The binder covers a mostly helical surface of its target, a DUF86 domain-containing protein from a Bacillota bacterium, where nonpolar side chains lie beside a cluster of acidic ones. All structures and outcomes here come from computation, and no affinity has been measured.

Target sequence: MTPEEYTQTVKTFNEYLDRMNTAVEHICEDLQESDYQELNMTMPAVVEGLAWIYEAATEFVRLGKIEAGEFHSFEGLVGNLGEAMENHDYLLLHDLMEFELIPLLKRFKIVDDQIN

Starting binder, a 93-residue minibinder: SPEVTFEEVIELAKKLADDPENITPPQLFDIYNAVRELADQGKANKEQKNELYLLLVKINEAADDNDPEEAKKQAEKLIESLERIKKEYEESQ

Here is the predicted structure of the unmutated complex.
Amino acid sequence: MTPEEYTQTVKTFNEYLDRMNTAVEHICEDLQESDYQELNMTMPAVVEGLAWIYEAATEFVRLGKIEAGEFHSFEGLVGNLGEAMENHDYLLLHDLMEFELIPLLKRFKIVDDQIN
Amino acid sequence: SPEVTFEEVIELAKKLADDPENITPPQLFDIYNAVRELADQGKANKEQKNELYLLLVKINEAADDNDPEEAKKQAEKLIESLERIKKEYEESQ
Repeated sequence: MTPEEYTQTVKTFNEYLDRMNTAVEHICEDLQESDYQELNMTMPAVVEGLAWIYEAATEFVRLGKIEAGEFHSFEGLVGNLGEAMENHDYLLLHDLMEFELIPLLKRFKIVDDQIN
Repeated sequence: SPEVTFEEVIELAKKLADDPENITPPQLFDIYNAVRELADQGKANKEQKNELYLLLVKINEAADDNDPEEAKKQAEKLIESLERIKKEYEESQ
């Protein structure tokens, strides 16, 4: 991977984290308003986006840019989100998204002096 | 927060239709977020927002099934719905 390819990959990853957090904030609003129809239409894309983030984050863990502990926290959180969805536990889903997922995705952003 | 325009969302949808083999989760999220913003700005009512979301669900399902012909078809329907909703909004001004 060239330095230019690395820089673009980091930029793409960080921008996607911001997009995901915007979508998750909308989901949190829907959950607070009990708007489960809109939630059900958007949640599949959120799940697939989390899978994309998982795959990309694995590479940054290997490069030492994301801490392994943070990555393990993300893996556990995705599992808990899946369980909450299977159980239709919307109160738990909201708590996981607002208080665990949003802050974790902000911490996942790659801070690199060469990028900014 | 920056105002989202119908033209911007239509351009995002056209990119899906132009390259349906390479639709990505970031592209779909850009459109989901933009559709939500159009509705929050009063440019689409709740029924119109849900119509657009259903088309995005169908695009996502087609992409997951590796069916670019279906993904393109649904993306074209998304463009058509956006243009109709835009026209209805402009006529209401």

The binder's helix 2 runs across target Y16, R19, M20, A23, H26 and A45, while its helix 3 meets target D35, E38, M41 and E48. Each round mutates the reference, meaning the best binder so far, and is judged against it.

Is the K49M variant a predicted gain or loss for binding? Seemingly a loss. Binder K49, on helix 3, lies against target E38 and forms a salt bridge with it. Methionine has similar reach but no charge, and the variant cannot be placed reliably on the target. The missing charge pairing is a likely cause, and K49 stays.

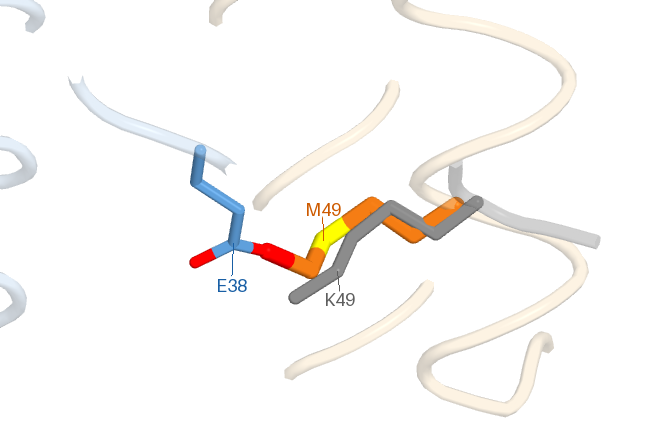
K49M beside target E38, with the old side chain gray, the new one orange and the target's residues blue. Throughout, dashed lines are the polar contacts of just the one model drawn; the text follows the consensus of the predictions, so the two can differ.

In what direction, if any, would P26L/F29Y/R36N move predicted binding? Downward. On binder helix 2, P26 touches target Y16, F29 nestles among target Y16, M20, A23, A45 and V46, and R36 meets target H26 and nearby acids. The variant's position is uncertain, and no single mutation can be blamed, so all are dropped.

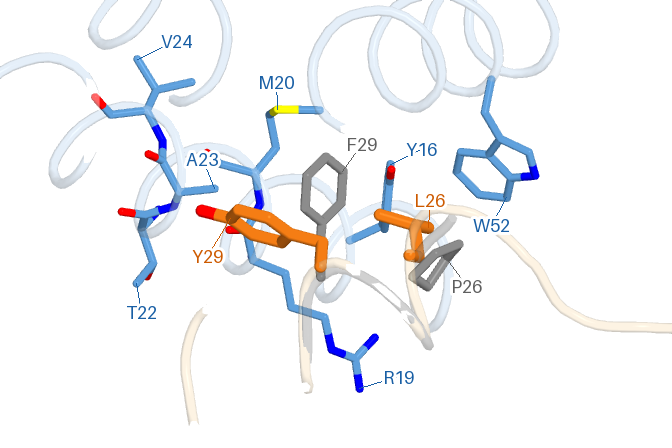
F29Y and P26L, laid onto the earlier design's pose, near target Y16, R19, M20, A23 and W52.

Would P26F disrupt binding in the model? No, it is predicted to enhance it. Where proline reaches only target Y16, phenylalanine also meets target G49, W52 and I53. Its broad ring probably buries nonpolar surface that proline leaves open. Nearby, binder N33 trades a hydrogen bond to the backbone of target R19 for one to target H26. P26F joins the reference.

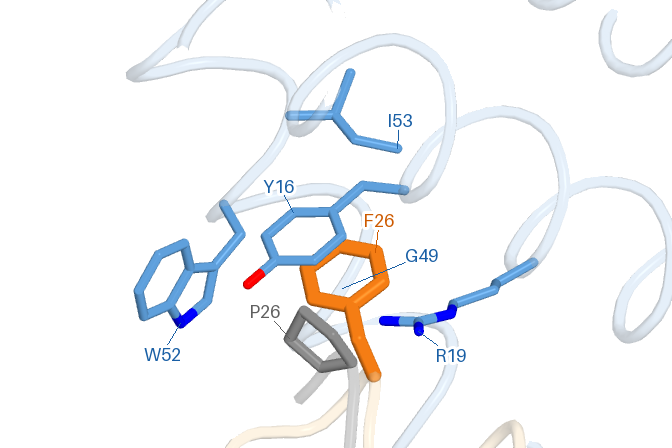
P26F with target Y16, R19, G49, W52 and I53.

Weaker or stronger, by prediction: the binder with V57L? Neither. Binder V57, on helix 3, rests against target M41, and the longer leucine extends to target P44 as well. The added nonpolar contact brings no clear benefit, so valine remains.

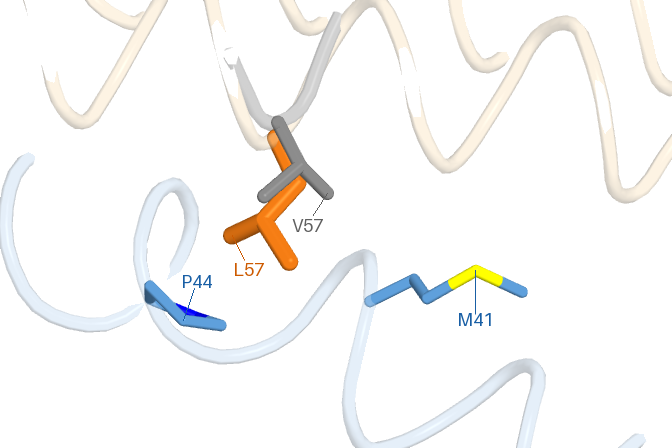
V57L beside target M41 and P44.

Would the F29Y/R36K/N60R variant be expected to bind less well than the reference? Yes, far less well, with no dependable placement. Tyrosine brings a hydroxyl into the largely nonpolar patch around binder F29. Lysine keeps the charge of binder R36 but loses its broad hydrogen-bonding tip, and arginine replaces binder N60, which hydrogen-bonds to target E48. Any of these could contribute, and none is kept.

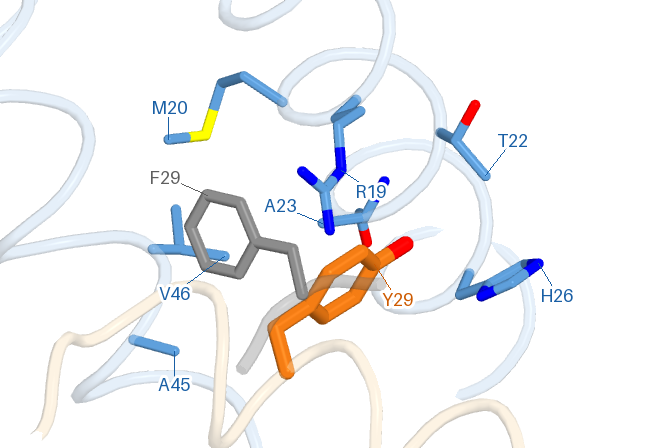
F29Y among target R19, M20, A23, A45 and V46.

Does N33D come out as a gain or a loss for modelled binding? Seemingly a large gain. Binder N33, on helix 2, touches target T22 and hydrogen-bonds to target H26, whereas aspartate only grazes H26. Binder N60 also exchanges its bond to target E48 for contact with target A45. These contacts do not explain the gain, although a negative charge may suit the neighborhood of target R19 and H26. N33D is carried forward.

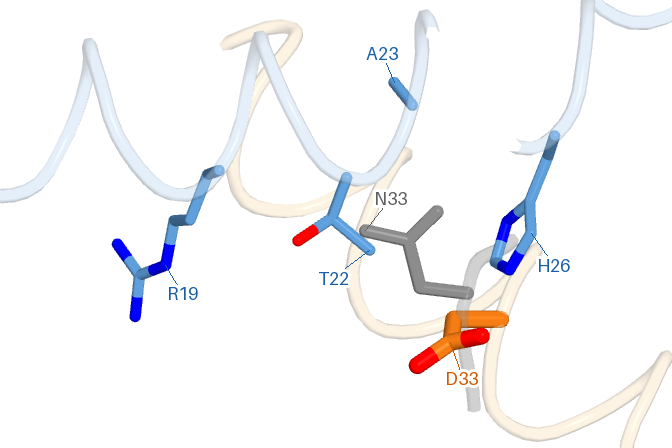
N33D near target R19, T22, A23 and H26.

Which way, if at all, would Y53K shift predicted binding? Sharply downward. Binder Y53, on helix 3, lies against target E38 and M41 and hydrogen-bonds to E38. Lysine could in principle pair with that glutamate, yet no convincing complex emerges. A thin, charged chain is probably a poor substitute for a ring covering methionine, and tyrosine stays.

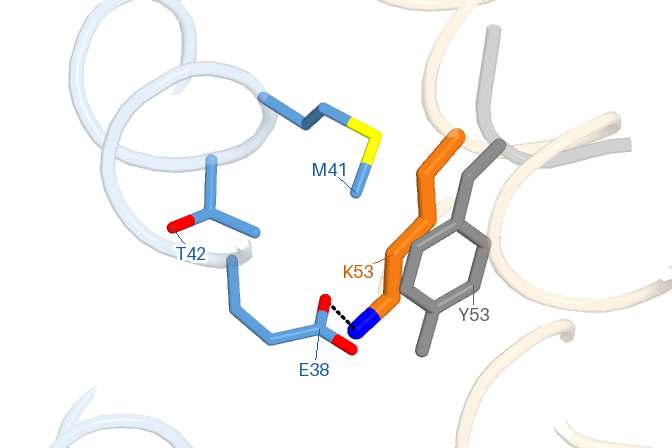
Y53K facing target E38, M41 and T42.

Is R36G expected to disrupt binding? Yes, severely. Binder R36 leans on target H26 and forms salt bridges with target E29, D30 and E38, while glycine holds no lasting contact. Removing the side chain uncovers H26, and glycine also tends to loosen helices, so the loss need not come from charge. The mutation is discarded.

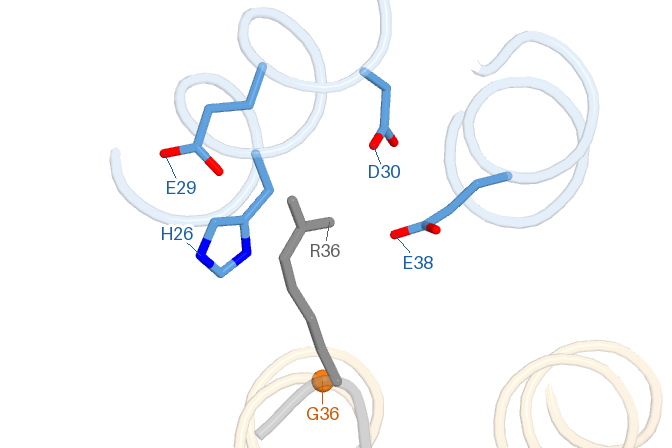
R36G opposite target H26, E29, D30 and E38.

Is the binder with Y53I predicted to be weaker or stronger? Much weaker. Isoleucine is nonpolar, but it is short and branches close to the backbone, so it probably cannot span target E38 and M41 as tyrosine does. The model finds no settled arrangement, and the reference is unchanged.

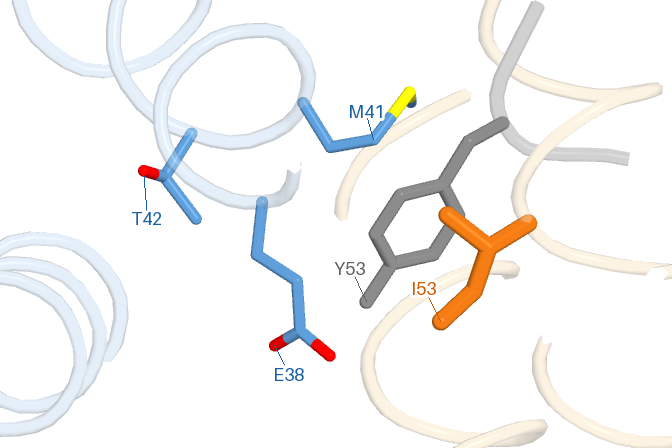
Y53I with target E38, M41 and T42.

Would F29K/D33G/V57A bind less well than the reference in the model? Yes, far less well, and how it would sit is unclear. Lysine puts a charge where binder F29 meets target M20, A23, A45 and V46. Glycine removes the binder's aspartate near target H26, and alanine shortens the side chain facing target M41. Burying a charge is plausibly costly, but the effects cannot be separated, and the set is dropped.

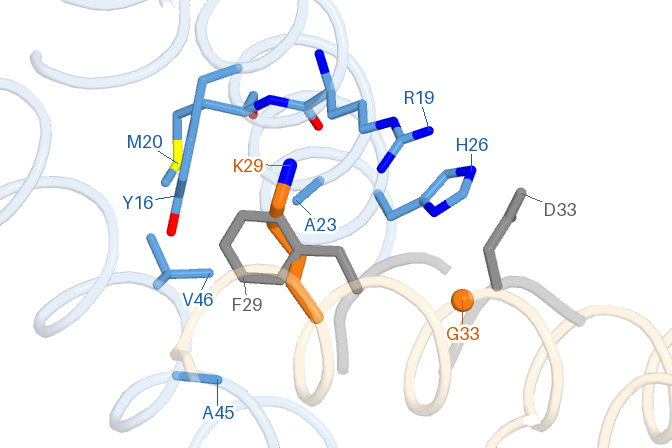
F29K and D33G near target R19, M20, A23, H26, A45 and V46.

Is K46R a gain or a loss for computed binding? Seemingly a wash. Binder K46, on helix 3, forms a salt bridge with D35 in a target loop. Arginine keeps the positive charge but only brushes D35, which suggests that this pairing need not be exact. Lysine is retained.

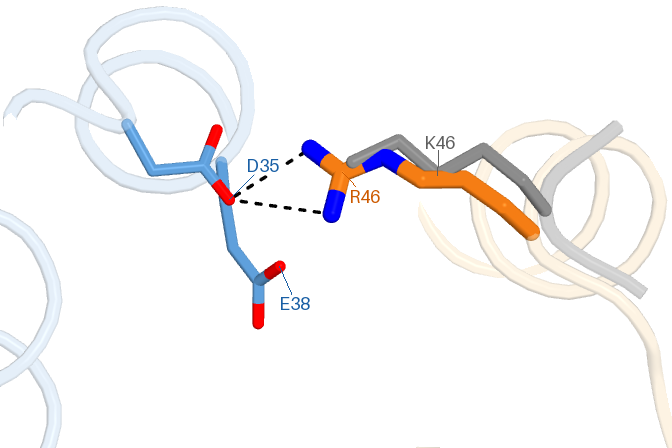
K46R near target D35 and E38.

In what direction would F26E move predicted binding? Steeply downward. Binder F26 touches target Y16, R19, G49, W52 and I53, and with glutamate the binder has no trustworthy placement. Even with R19 nearby, a carboxylate probably loses too much by leaving water for this largely nonpolar site. Phenylalanine stays.

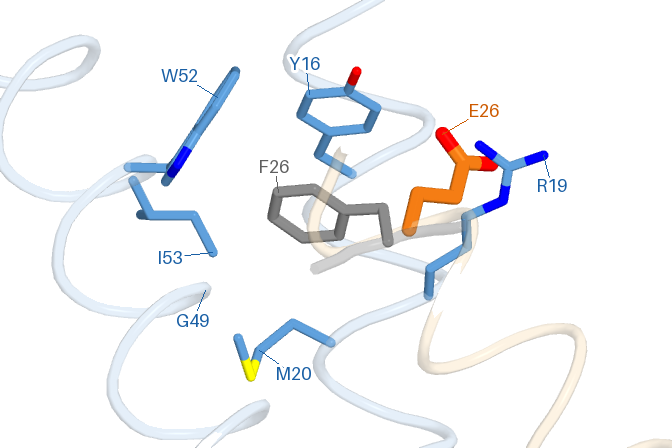
F26E, laid onto the earlier design's pose, near target Y16, R19, G49, W52 and I53.

Would Y53L disrupt modelled binding? Yes, though less than lysine or isoleucine does. Leucine still touches target E38 and M41 but cannot hydrogen-bond to E38. Binder Y32 also loses its side-chain contact with M41, while binder N60 returns from target A45 to E48. Leucine seems to fill only part of the ring's role, so Y53 is kept.

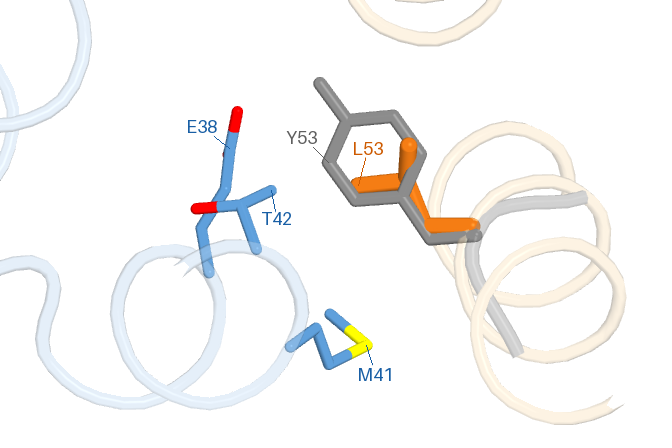
Y53L against target E38, M41 and T42.

Weaker or stronger, in the prediction: the binder with D33M? Far weaker, with no reliable docking. Binder D33 makes only slight contact with target H26, so lost contacts explain little. Methionine removes the charge and adds bulk, and either could matter at a site that seems to prefer something short and acidic. Aspartate remains.

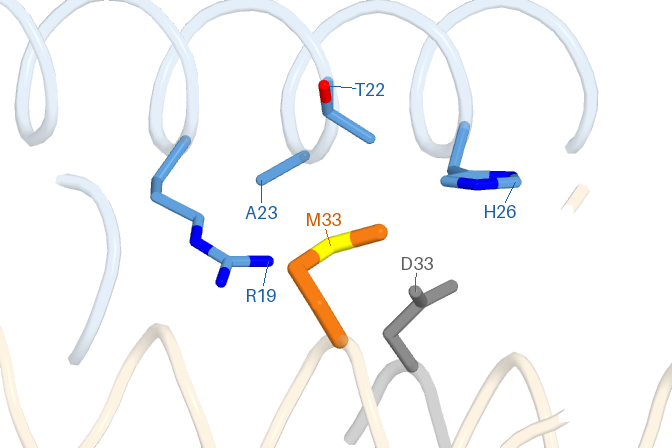
D33M beside target R19, T22, A23 and H26.

Would P25I/L54E/V57L be expected to bind less well than the reference? No, it is predicted to bind better. At binder position 25, on helix 2, proline touches target E48 and G49, while isoleucine touches A45 and E48. On helix 3, E54 hardly meets target M41, like the leucine before it, and L57 favors target P44 over M41.

Binder K46 gains a salt bridge to target E38, and binder N60 regains its bond to target E48. Meanwhile binder Y53 loses its hydrogen bond to E38, and binder F26 loses target G49 and I53. V57L alone was neutral in an earlier reference, which hints at the other mutations or the combination, but none can take the credit. All three enter the reference.

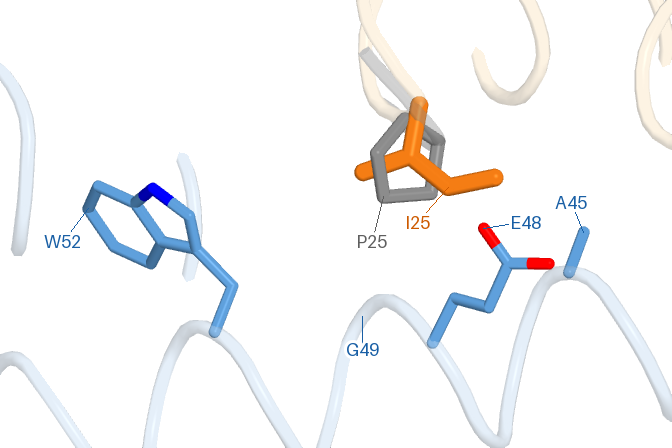
P25I near target A45, E48, G49 and W52.

On this new reference, is F26E a predicted gain or loss? Seemingly a large loss again. Binder F26 now lies against target Y16, R19 and W52, and glutamate once more leaves the complex ill defined. The repeat supports the idea that these aromatic neighbors prefer a ring to an acid, and F26 stays.

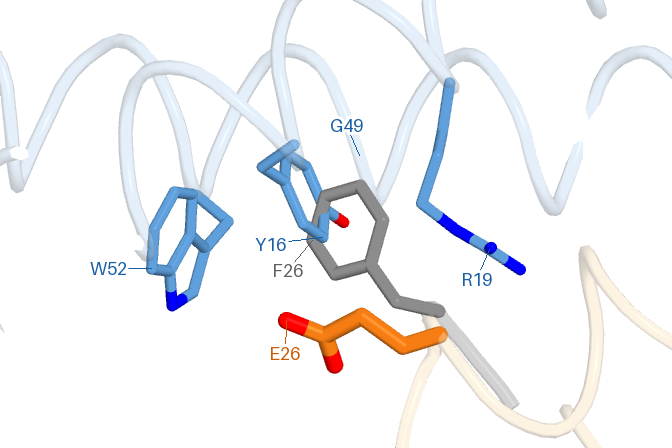
F26E with target Y16, R19, G49 and W52.

Where, if anywhere, would R36Q move computed binding? Nowhere; it stays about level. Glutamine gives up the salt bridges to target E29, D30 and E38 but still rests on target H26. Set beside the earlier glycine result, this suggests that covering H26 or supporting the helix matters more than charge, at least in this reference. Arginine is retained.

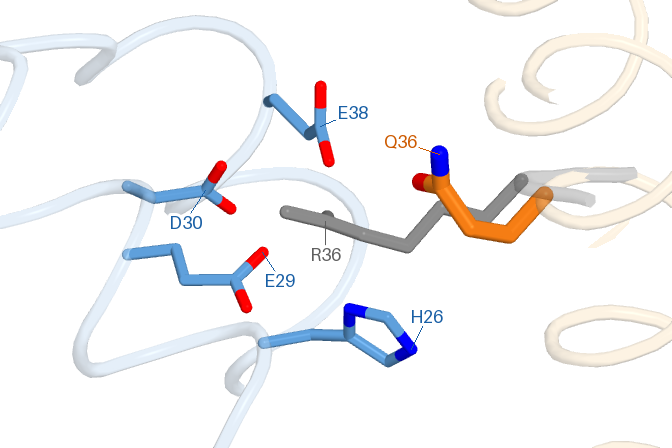
R36Q beside target H26, E29, D30 and E38.

Would L57I disrupt predicted binding? No, it looks undisturbed. Isoleucine moves the contact from target P44 back to M41. Binder E54 also settles against M41, while binder N50 and Y53 gain hydrogen bonds to target Q37 and E38, respectively. The extra contacts yield no clear advantage, so leucine stays.

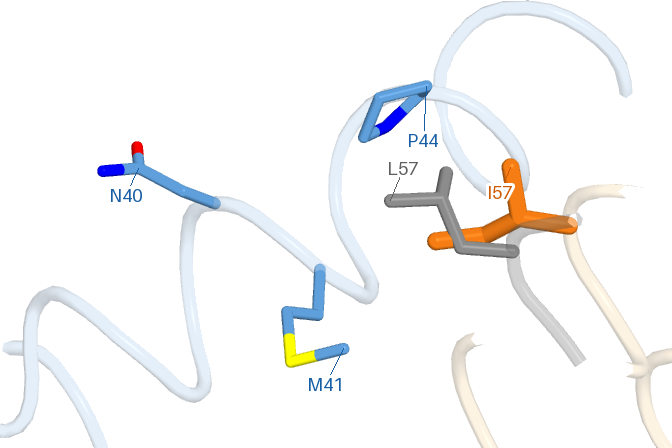
L57I near target N40, M41 and P44.

The best design overall carries P25I/P26F/N33D/L54E/V57L. It has a confidently modelled interface and is predicted to bind far better than the starting binder.

Final sequence: SPEVTFEEVIELAKKLADDPENITIFQLFDIYDAVRELADQGKANKEQKNELYELLLKINEAADDNDPEEAKKQAEKLIESLERIKKEYEESQ

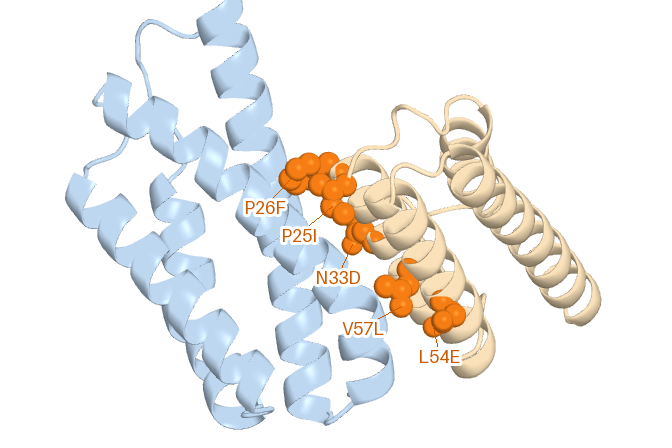
The final complex, with the target pale blue, the binder pale orange and the side chains that differ from the start as orange spheres.

What does this target want from a binder? The predictions favor aromatic rings at the center: phenylalanine at binder position 26 against target Y16 and W52, and tyrosine at 53 over target E38 and M41, where the ring seems to count for more than its hydrogen bond. Binder F29 covers target M20, A23, A45 and V46 and looks worth keeping, although it is only ever mutated alongside other residues.

Around those rings, the predictions favor aspartate at binder position 33 and lysine at 49, facing target E38. Position 36 accepts arginine or glutamine against target H26, position 46 lysine or arginine, and position 57 valine, leucine or isoleucine. Binder I25 and E54 are supported only as part of a combination. The models argue against an acid at 26, methionine at 33 or 49, glycine at 36, and lysine or an aliphatic side chain at 53.